Interviewer: A tryptophan stands out on one helix of this site. What protein does it belong to?

Designer: A bacterial antibiotic biosynthesis monooxygenase, and the binder is a nanobody. Every structure and binding outcome here is computed, and none is measured.

Interviewer: The target sequence is MTVITAVLEAHPGREAELETELRKLVAQVAQEPGALEYTLHRAPDHASRFYFYERYRDQAAVDAHWATPYFKHFLDCVPELCATPPVVKFYESLSAIHEHRRA

The starting nanobody, numbered sequentially along its chain, is QVQLVESGGGLVQAGGSLRLSCAASGYTFSTFYMGWFRQAPGKEREGVAAMFAGGSPPLYADSVKGRFTISRDKGKNTVYLQMDSLKPEDTATYYCAAIFTSGGRLTKEQWGQGTQVTVSS

Co-folded model of the target and the binder:
């Protein structure tokens, strides 16, 4: 179980374009069998700041994700759309709850 | 055990130049993502410049674009940051960070201990 977080900052004026590309990426990742969660967030007080929480079955699933043509295409867009280099961090899950069931 | 070692920091007058180096030592991996981050006292660490493997263009923070150039030594797992037209606002501790690949597997992000750059007016 591998967790990755990524923070992306949009170039001023390119927030909507970056969001469009990130939403497209989410839709494509939905087809990856080893991607267990791939959640896109926006900072509520920073329209330009986006945050990914990503969870993969194992390291092979991470490697497969990063090797896809659509992820490589997304990387080609990043210099134009992002104001700073993305910050990427890896985590190992230690403990979690199950999603609470709706009564 | 990959270690990242930054060098080339120092004191320089405004308008001057410095070249930072970041060398990977220890167990040898191919570089997937490598870049420079900086932190001034009392401020958040921010990205400065980065490169991905695979030929994608380098990324730069808007505040340094046109003044800083990231480059890579193909034989030595070393990345450089050429810093030209330095301003007092560039004063910070500069950190190298990288994600490596070995046998198709990615490592977690690795960080150096940092090198000080001070730009005096």
């Amino acid at each position: 179980m591998t967790v990755i977080t990524a923070v992306l900052e949009a170039h001023p004026g390119r927030e909507a374009e970056l969001e469009t590309e990130l939403r497209k990426l989410v839709a494509q990742v939905a087809q990856e069998p080893g991607a267990l969660e791939y959640t896109l967030h926006r900072a509520p007080d920073h329209a330009s700041r986006f945050y990914f929480y990503e969870r993969y079955r194992d390291q092979a699933a991470v490697d497969a994700h990063w090797a896809t043509p659509y992820f490589k295409h997304f990387l080609d867009c990043v210099p134009e759309l992002c104001a700073t280099p993305p910050v990427v961090k890896f985590y190992e899950s230690l403990s979690a709850i199950h999603e609470h069931r709706r009564a | 055990q990959v270690q990242l070692v930054e060098s080339g920091g120092g004191l320089v007058q405004a308008g001057g130049s410095l070249r930072l180096s970041c060398a990977a030592s220890g167990y040898t991996f191919s570089t997937f993502y490598m870049g420079w981050f900086r932190q001034a006292p009392g401020k958040e660490r921010e990205g400065v410049a980065a490169m991905f493997a695979g030929g994608s263009p380098p990324l730069y923070a808007d505040s340094v674009k046109g003044r800083f150039t990231i480059s890579r030594d193909k034989g030595k797992n070393t990345v450089y940051l050429q810093m030209d037209s330095l301003k007092p606002e560039d004063t910070a501790t500069y950190y190298c960070a990288a994600i490596f690949t070995s046998g198709g597997r990615l490592t977690k992000e690795q960080w150096g201990q940092g090198t000080q750059v001070t730009v005096s007016s």

That is our first reference. Is changing leucine 59 to phenylalanine, with isoleucine 99 to leucine, expected to increase affinity?

Designer: Leu59, in CDR2, rests on the target's Val78, Pro79 and Pro85, and Ile99, in CDR3, on its Trp66 and Val88. A decrease is expected. No reliable pose emerges, so neither edit can be singled out.

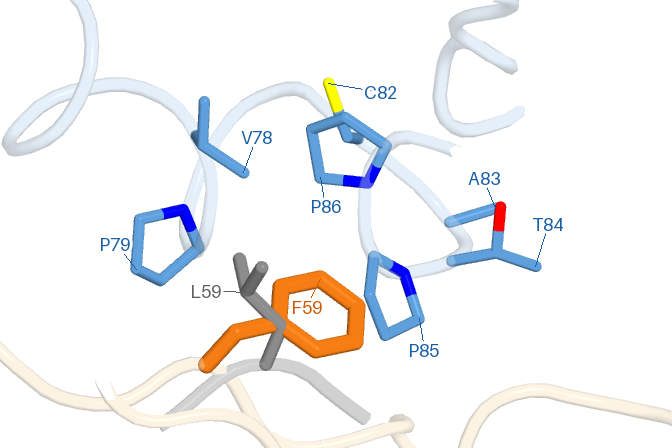
Leucine 59 to phenylalanine near target Val78, Pro79 and Pro85, with the old side chain gray, the new orange and target residues blue. Here and below, any dashes link polar atoms that lie close in one sampled model; only those that persist from model to model count as bonds in the text.

Interviewer: What is leucine 59 to phenylalanine likely to do alongside leucine 106 to isoleucine?

Designer: Leu106, in CDR3, lies against target Trp66, and its backbone hydrogen-bonds to Gln59 and Asp63. The pair likely enhances binding greatly and becomes the reference. Ile106 only grazes target Gln59, while Phe59 adds Cys82 and Pro86 to leucine's contacts. The ring may fill this nonpolar patch better, though the edits share the credit.

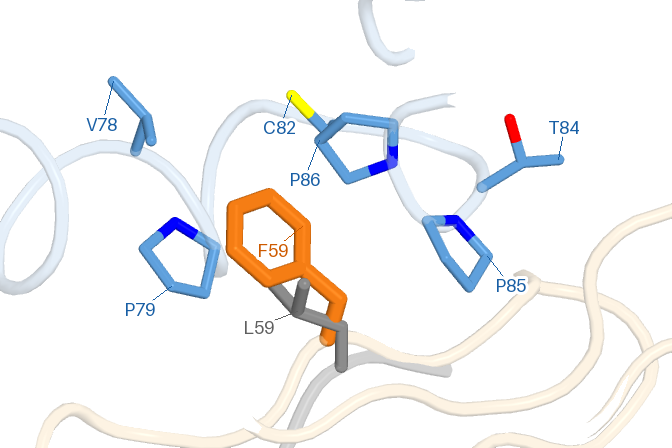
Leucine 59 to phenylalanine near target Cys82, Pro85 and Pro86.

Interviewer: With tyrosine 33 to aspartate and phenylalanine 59 to methionine, would binding suffer?

Designer: Tyr33, in CDR1, brushes target Pro86, and Phe59 covers that patch. Yes, predicted binding suffers badly, with no dependable pose. Losing either ring could be responsible.

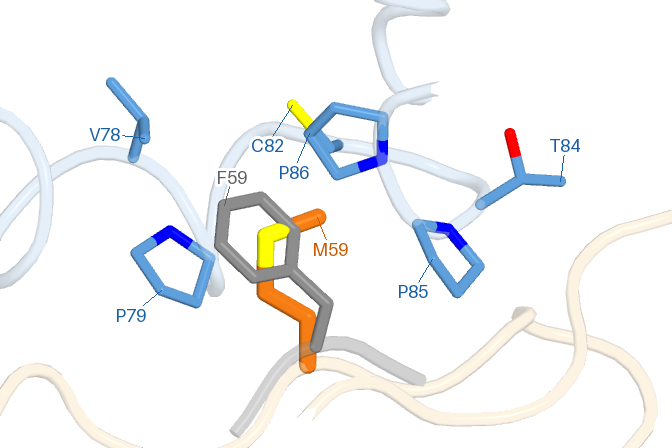
Phenylalanine 59 to methionine, laid onto the reference pose near target Val78 and Pro85.

Interviewer: Would phenylalanine 32 to valine and phenylalanine 52 to tyrosine tighten or loosen the grip?

Designer: Phe32 meets the target's Trp66 and Phe71, and Phe52 its Leu75. The prediction is a much looser grip and an uncertain pose. Valine may fall short of those rings, or tyrosine's hydroxyl may suit its oily surroundings poorly.

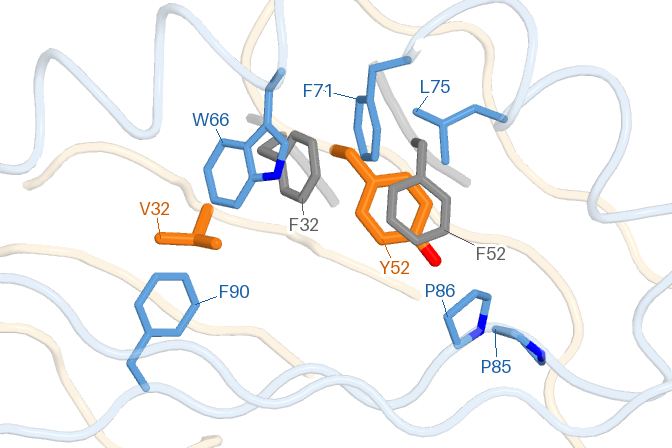
Phenylalanine 32 to valine and phenylalanine 52 to tyrosine near target Trp66, Phe71 and Leu75.

Interviewer: Should glycine 54 to alanine raise affinity?

Designer: Gly54, in CDR2, skims target Lys72. A large decrease is expected, without a trustworthy pose. So light a contact doesn't explain it.

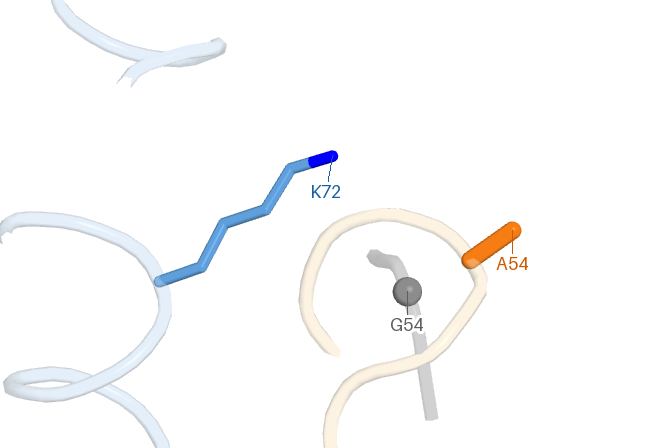
Glycine 54 to alanine near target Lys72.

Interviewer: What are tyrosine 33 to lysine and glycine 103 to alanine likely to do?

Designer: Tyr33 just reaches target Pro86, and Gly103, in CDR3, target Asp63. They likely diminish binding sharply. The pose is unresolved, and the contacts offer no clear cause.

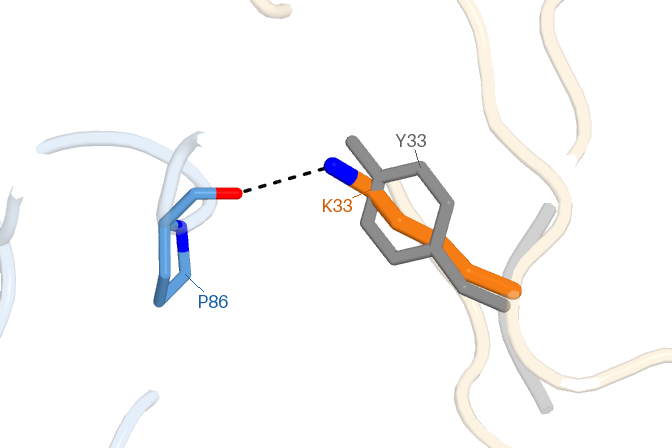
Tyrosine 33 to lysine near target Pro86.

Interviewer: Would binding suffer from phenylalanine 52 to valine and glycine 55 to serine?

Designer: Phe52 leans on target Leu75, while Gly55 has no steady partner. Yes, severely in the prediction, which settles on no firm pose. Lost packing or a less flexible CDR2 could explain it.

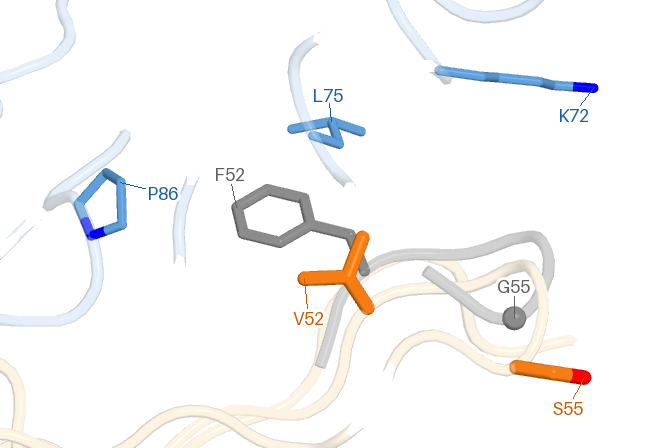
Phenylalanine 52 to valine and glycine 55 to serine near target Lys72, Leu75 and Pro86.

Interviewer: Do phenylalanine 52 to tryptophan and threonine 107 to isoleucine tighten or loosen things?

Designer: Phe52 has that Leu75 contact, and Thr107, in CDR3, hydrogen-bonds to target Gln59 and touches Phe90. They are predicted to loosen the grip greatly, leaving no credible pose. Tryptophan may be too bulky, and isoleucine lacks threonine's hydroxyl.

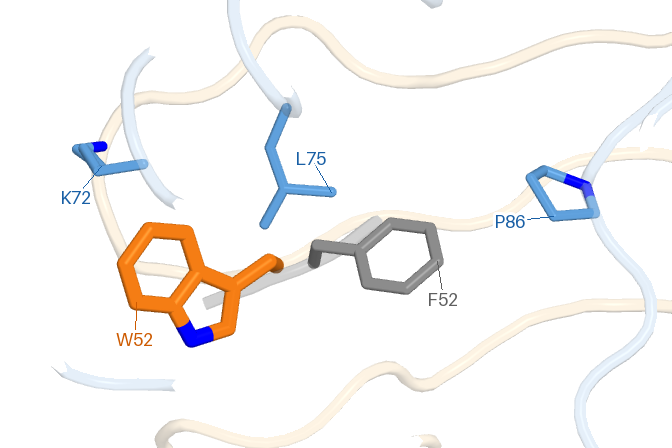
Phenylalanine 52 to tryptophan, laid onto the reference pose near target Lys72, Leu75 and Pro86.

Interviewer: Is higher affinity expected from phenylalanine 59 to isoleucine with glycine 104 to arginine?

Designer: Phe59 spans the proline-rich patch, and Gly104 grazes target Gln59 and Asp63. No, a decrease is expected. Ile59 misses target Cys82 and Pro86, Arg104 adds little, and the binder's Thr107 loses its hydrogen bonds. Either loss may matter.

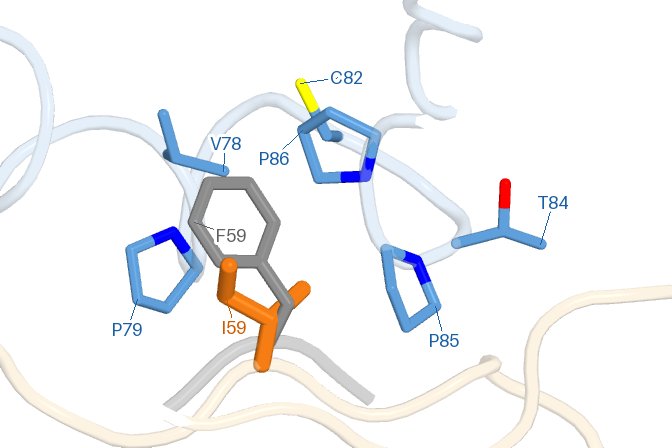
Phenylalanine 59 to isoleucine near target Val78, Cys82 and Pro86.

Interviewer: What is the likely effect of serine 56 to aspartate?

Designer: Ser56, in CDR2, touches target Leu75 and hydrogen-bonds to Asp76. Binding likely falls steeply. Asp56 puts a negative charge beside target Asp76, probably trading a hydrogen bond for repulsion. The binder's Thr107 also loses its bonds.

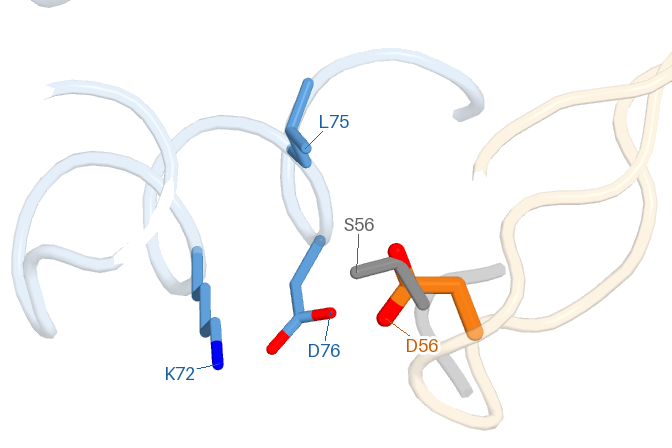
Serine 56 to aspartate near target Leu75 and Asp76.

Interviewer: If proline 57 to tyrosine were made, would binding suffer?

Designer: Pro57, in CDR2, sits against target Asp76 and Pro79. No, predicted binding improves, and this becomes the reference. Tyr57 keeps both partners, the binder's Ser56 gains a backbone hydrogen bond to Asp76, and its Glu109 forms a salt bridge with target Lys89. Removing proline may let the loop settle better.

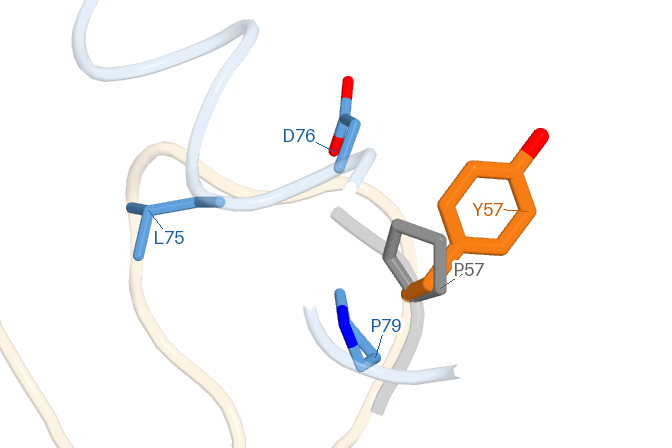
Proline 57 to tyrosine near target Asp76 and Pro79.

Interviewer: Would isoleucine 99 to proline and glutamate 109 to leucine tighten or loosen the grip?

Designer: Ile99 contacts target Val88 and Phe90, and Glu109, in CDR3, holds that salt bridge. Neither, likely, so the reference stays. Both new side chains lie against target Phe90, and leucine's packing may offset the lost charge pair.

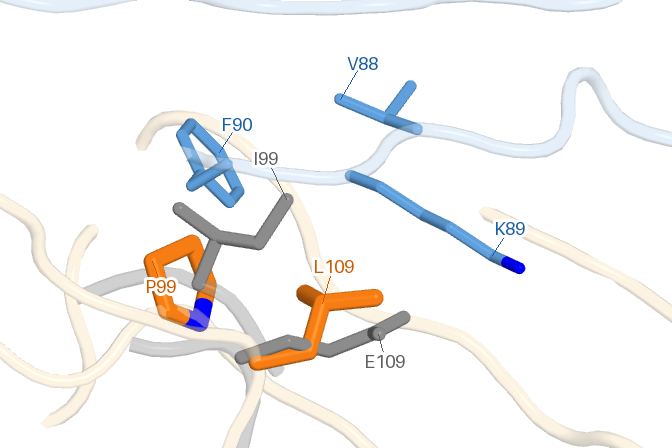
Isoleucine 99 to proline and glutamate 109 to leucine near target Val88, Lys89 and Phe90.

Interviewer: Is glycine 54 to alanine with glycine 104 to asparagine expected to increase affinity?

Designer: Gly54 now skims target Lys72 and Leu75, and Gly104 has no lasting contact. Yes, an increase is expected, and both edits join the reference. Ala54 also brushes target Trp66, and Asn104 target Gln59, which explains little. Alanine alone fared poorly earlier, so Tyr57 or Asn104 may change its effect.

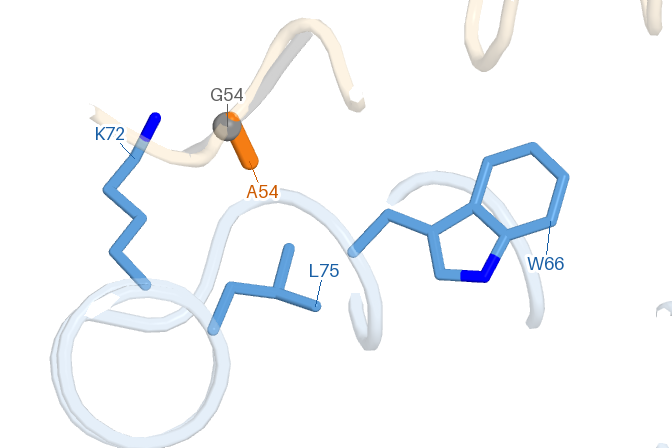
Glycine 54 to alanine near target Trp66, Lys72 and Leu75.

Interviewer: What is phenylalanine 59 to proline likely to do?

Designer: Phe59 still covers target Val78, Pro79, Cys82, Pro85 and Pro86. The edit likely diminishes binding greatly. Pro59 retains only Val78 and Pro85, apparently too short for the patch, and the binder's Ser56 loses a hydrogen bond to target Asp76.

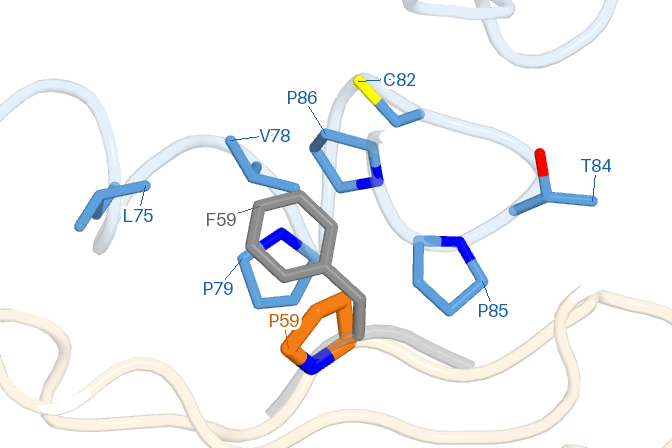
Phenylalanine 59 to proline near target Val78, Pro79 and Pro85.

Interviewer: Would binding suffer with phenylalanine 59 to tyrosine?

Designer: The starting contacts are the same. Yes, predicted binding suffers heavily. Tyr59 keeps them all, although the binder's Phe52 loses target Val88. The contacts hardly explain so large a drop, but the hydroxyl may be costly to bury.

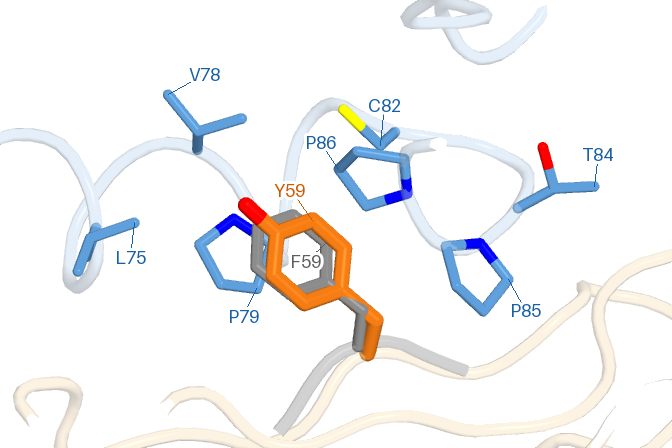
Phenylalanine 59 to tyrosine near target Val78, Cys82 and Pro86.

Interviewer: Would phenylalanine 59 to leucine tighten or loosen the grip?

Designer: This swaps the ring on that patch for the original residue. It is predicted to loosen the grip greatly. Leu59 gains target Thr84 but loses Cys82 and Pro86, the pose shifts, and the binder's Phe52 leaves target Pro86 and Val88. Made alone, this edit shows that phenylalanine itself matters here, probably through its broad nonpolar face.

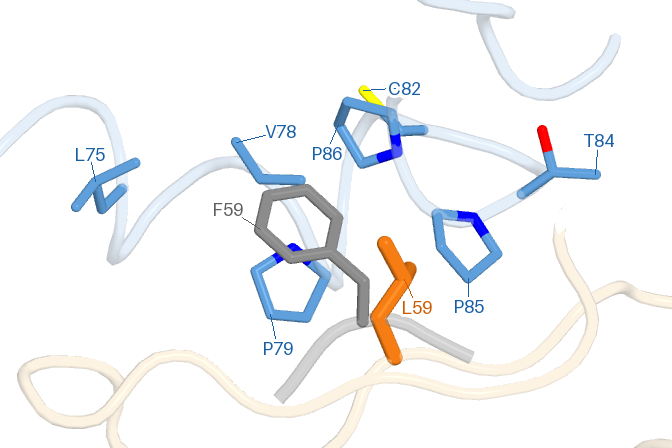
Phenylalanine 59 to leucine near target Cys82, Thr84 and Pro86.

Interviewer: Should proline 58 to phenylalanine increase affinity?

Designer: Pro58, in CDR2, hardly meets target Pro79. No, a large decrease is expected, and the pose is indeterminate. Proline may be shaping the loop for its neighbors.

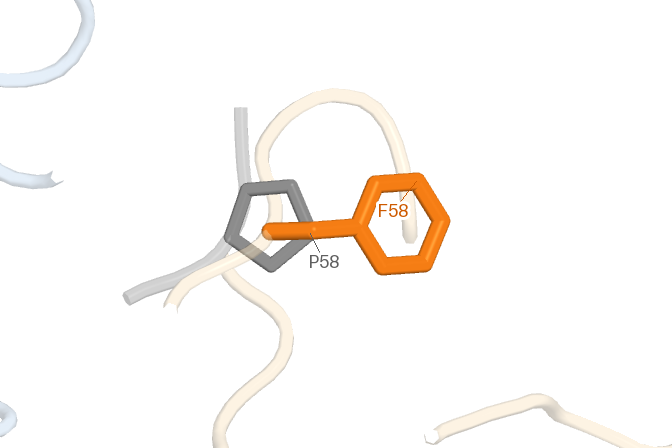
Proline 58 to phenylalanine, with no target residue close enough to draw.

Interviewer: What are alanine 54 to glycine and glutamate 109 to leucine likely to do?

Designer: Ala54 brushes target Trp66, Lys72 and Leu75, and Glu109 pairs with Lys89. They likely diminish binding considerably. Gly54 loses target Trp66, and Leu109 merely grazes Val88, with neither the salt bridge nor its earlier Phe90 packing. Either edit could contribute.

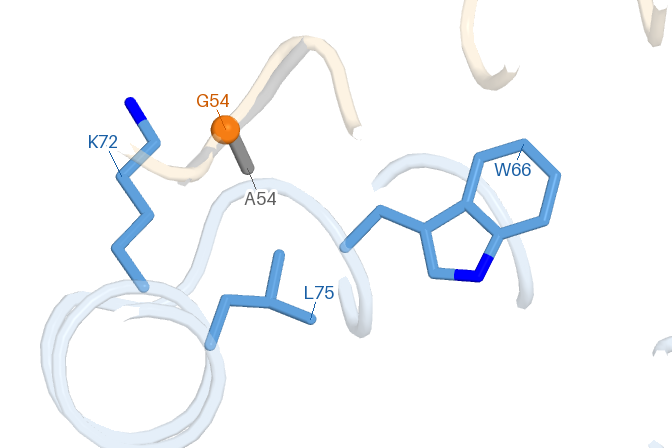
Alanine 54 to glycine near target Trp66, Lys72 and Leu75.

Interviewer: Which design comes out best overall?

Designer: The reference carrying Ala54, Tyr57, Phe59, Asn104 and Ile106. It is predicted to bind far better than the start, with a confidently modelled interface.

Its sequence is QVQLVESGGGLVQAGGSLRLSCAASGYTFSTFYMGWFRQAPGKEREGVAAMFAAGSYPFYADSVKGRFTISRDKGKNTVYLQMDSLKPEDTATYYCAAIFTSGNRITKEQWGQGTQVTVSS

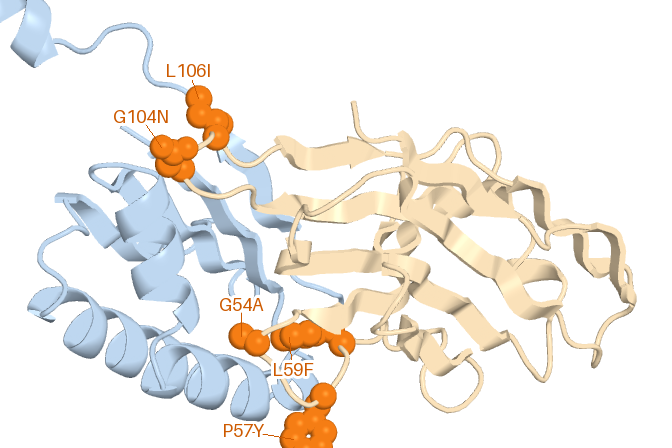
The final complex, with the target pale blue, the binder pale orange and side chains that differ from the start as orange spheres.

Interviewer: So what does this target want from a binder?

Designer: The predictions favor phenylalanine at binder position 59, spread over the target's proline-rich patch, with neutral Ser56 bonding to target Asp76 and Tyr57 alongside. They favor keeping Phe32 on target Trp66 and Phe71, Phe52 on Leu75, and Thr107 bonded to Gln59, though those positions change only in pairs. The binder's Asp62, never edited, bonds to target His11 and Ala83. Ala54 is favored only in the later context, with Asn104, and the Glu109 salt bridge looks replaceable in some settings. The predictions weigh against smaller side chains or tyrosine at binder position 59, a negative charge at 56, and phenylalanine in place of Pro58.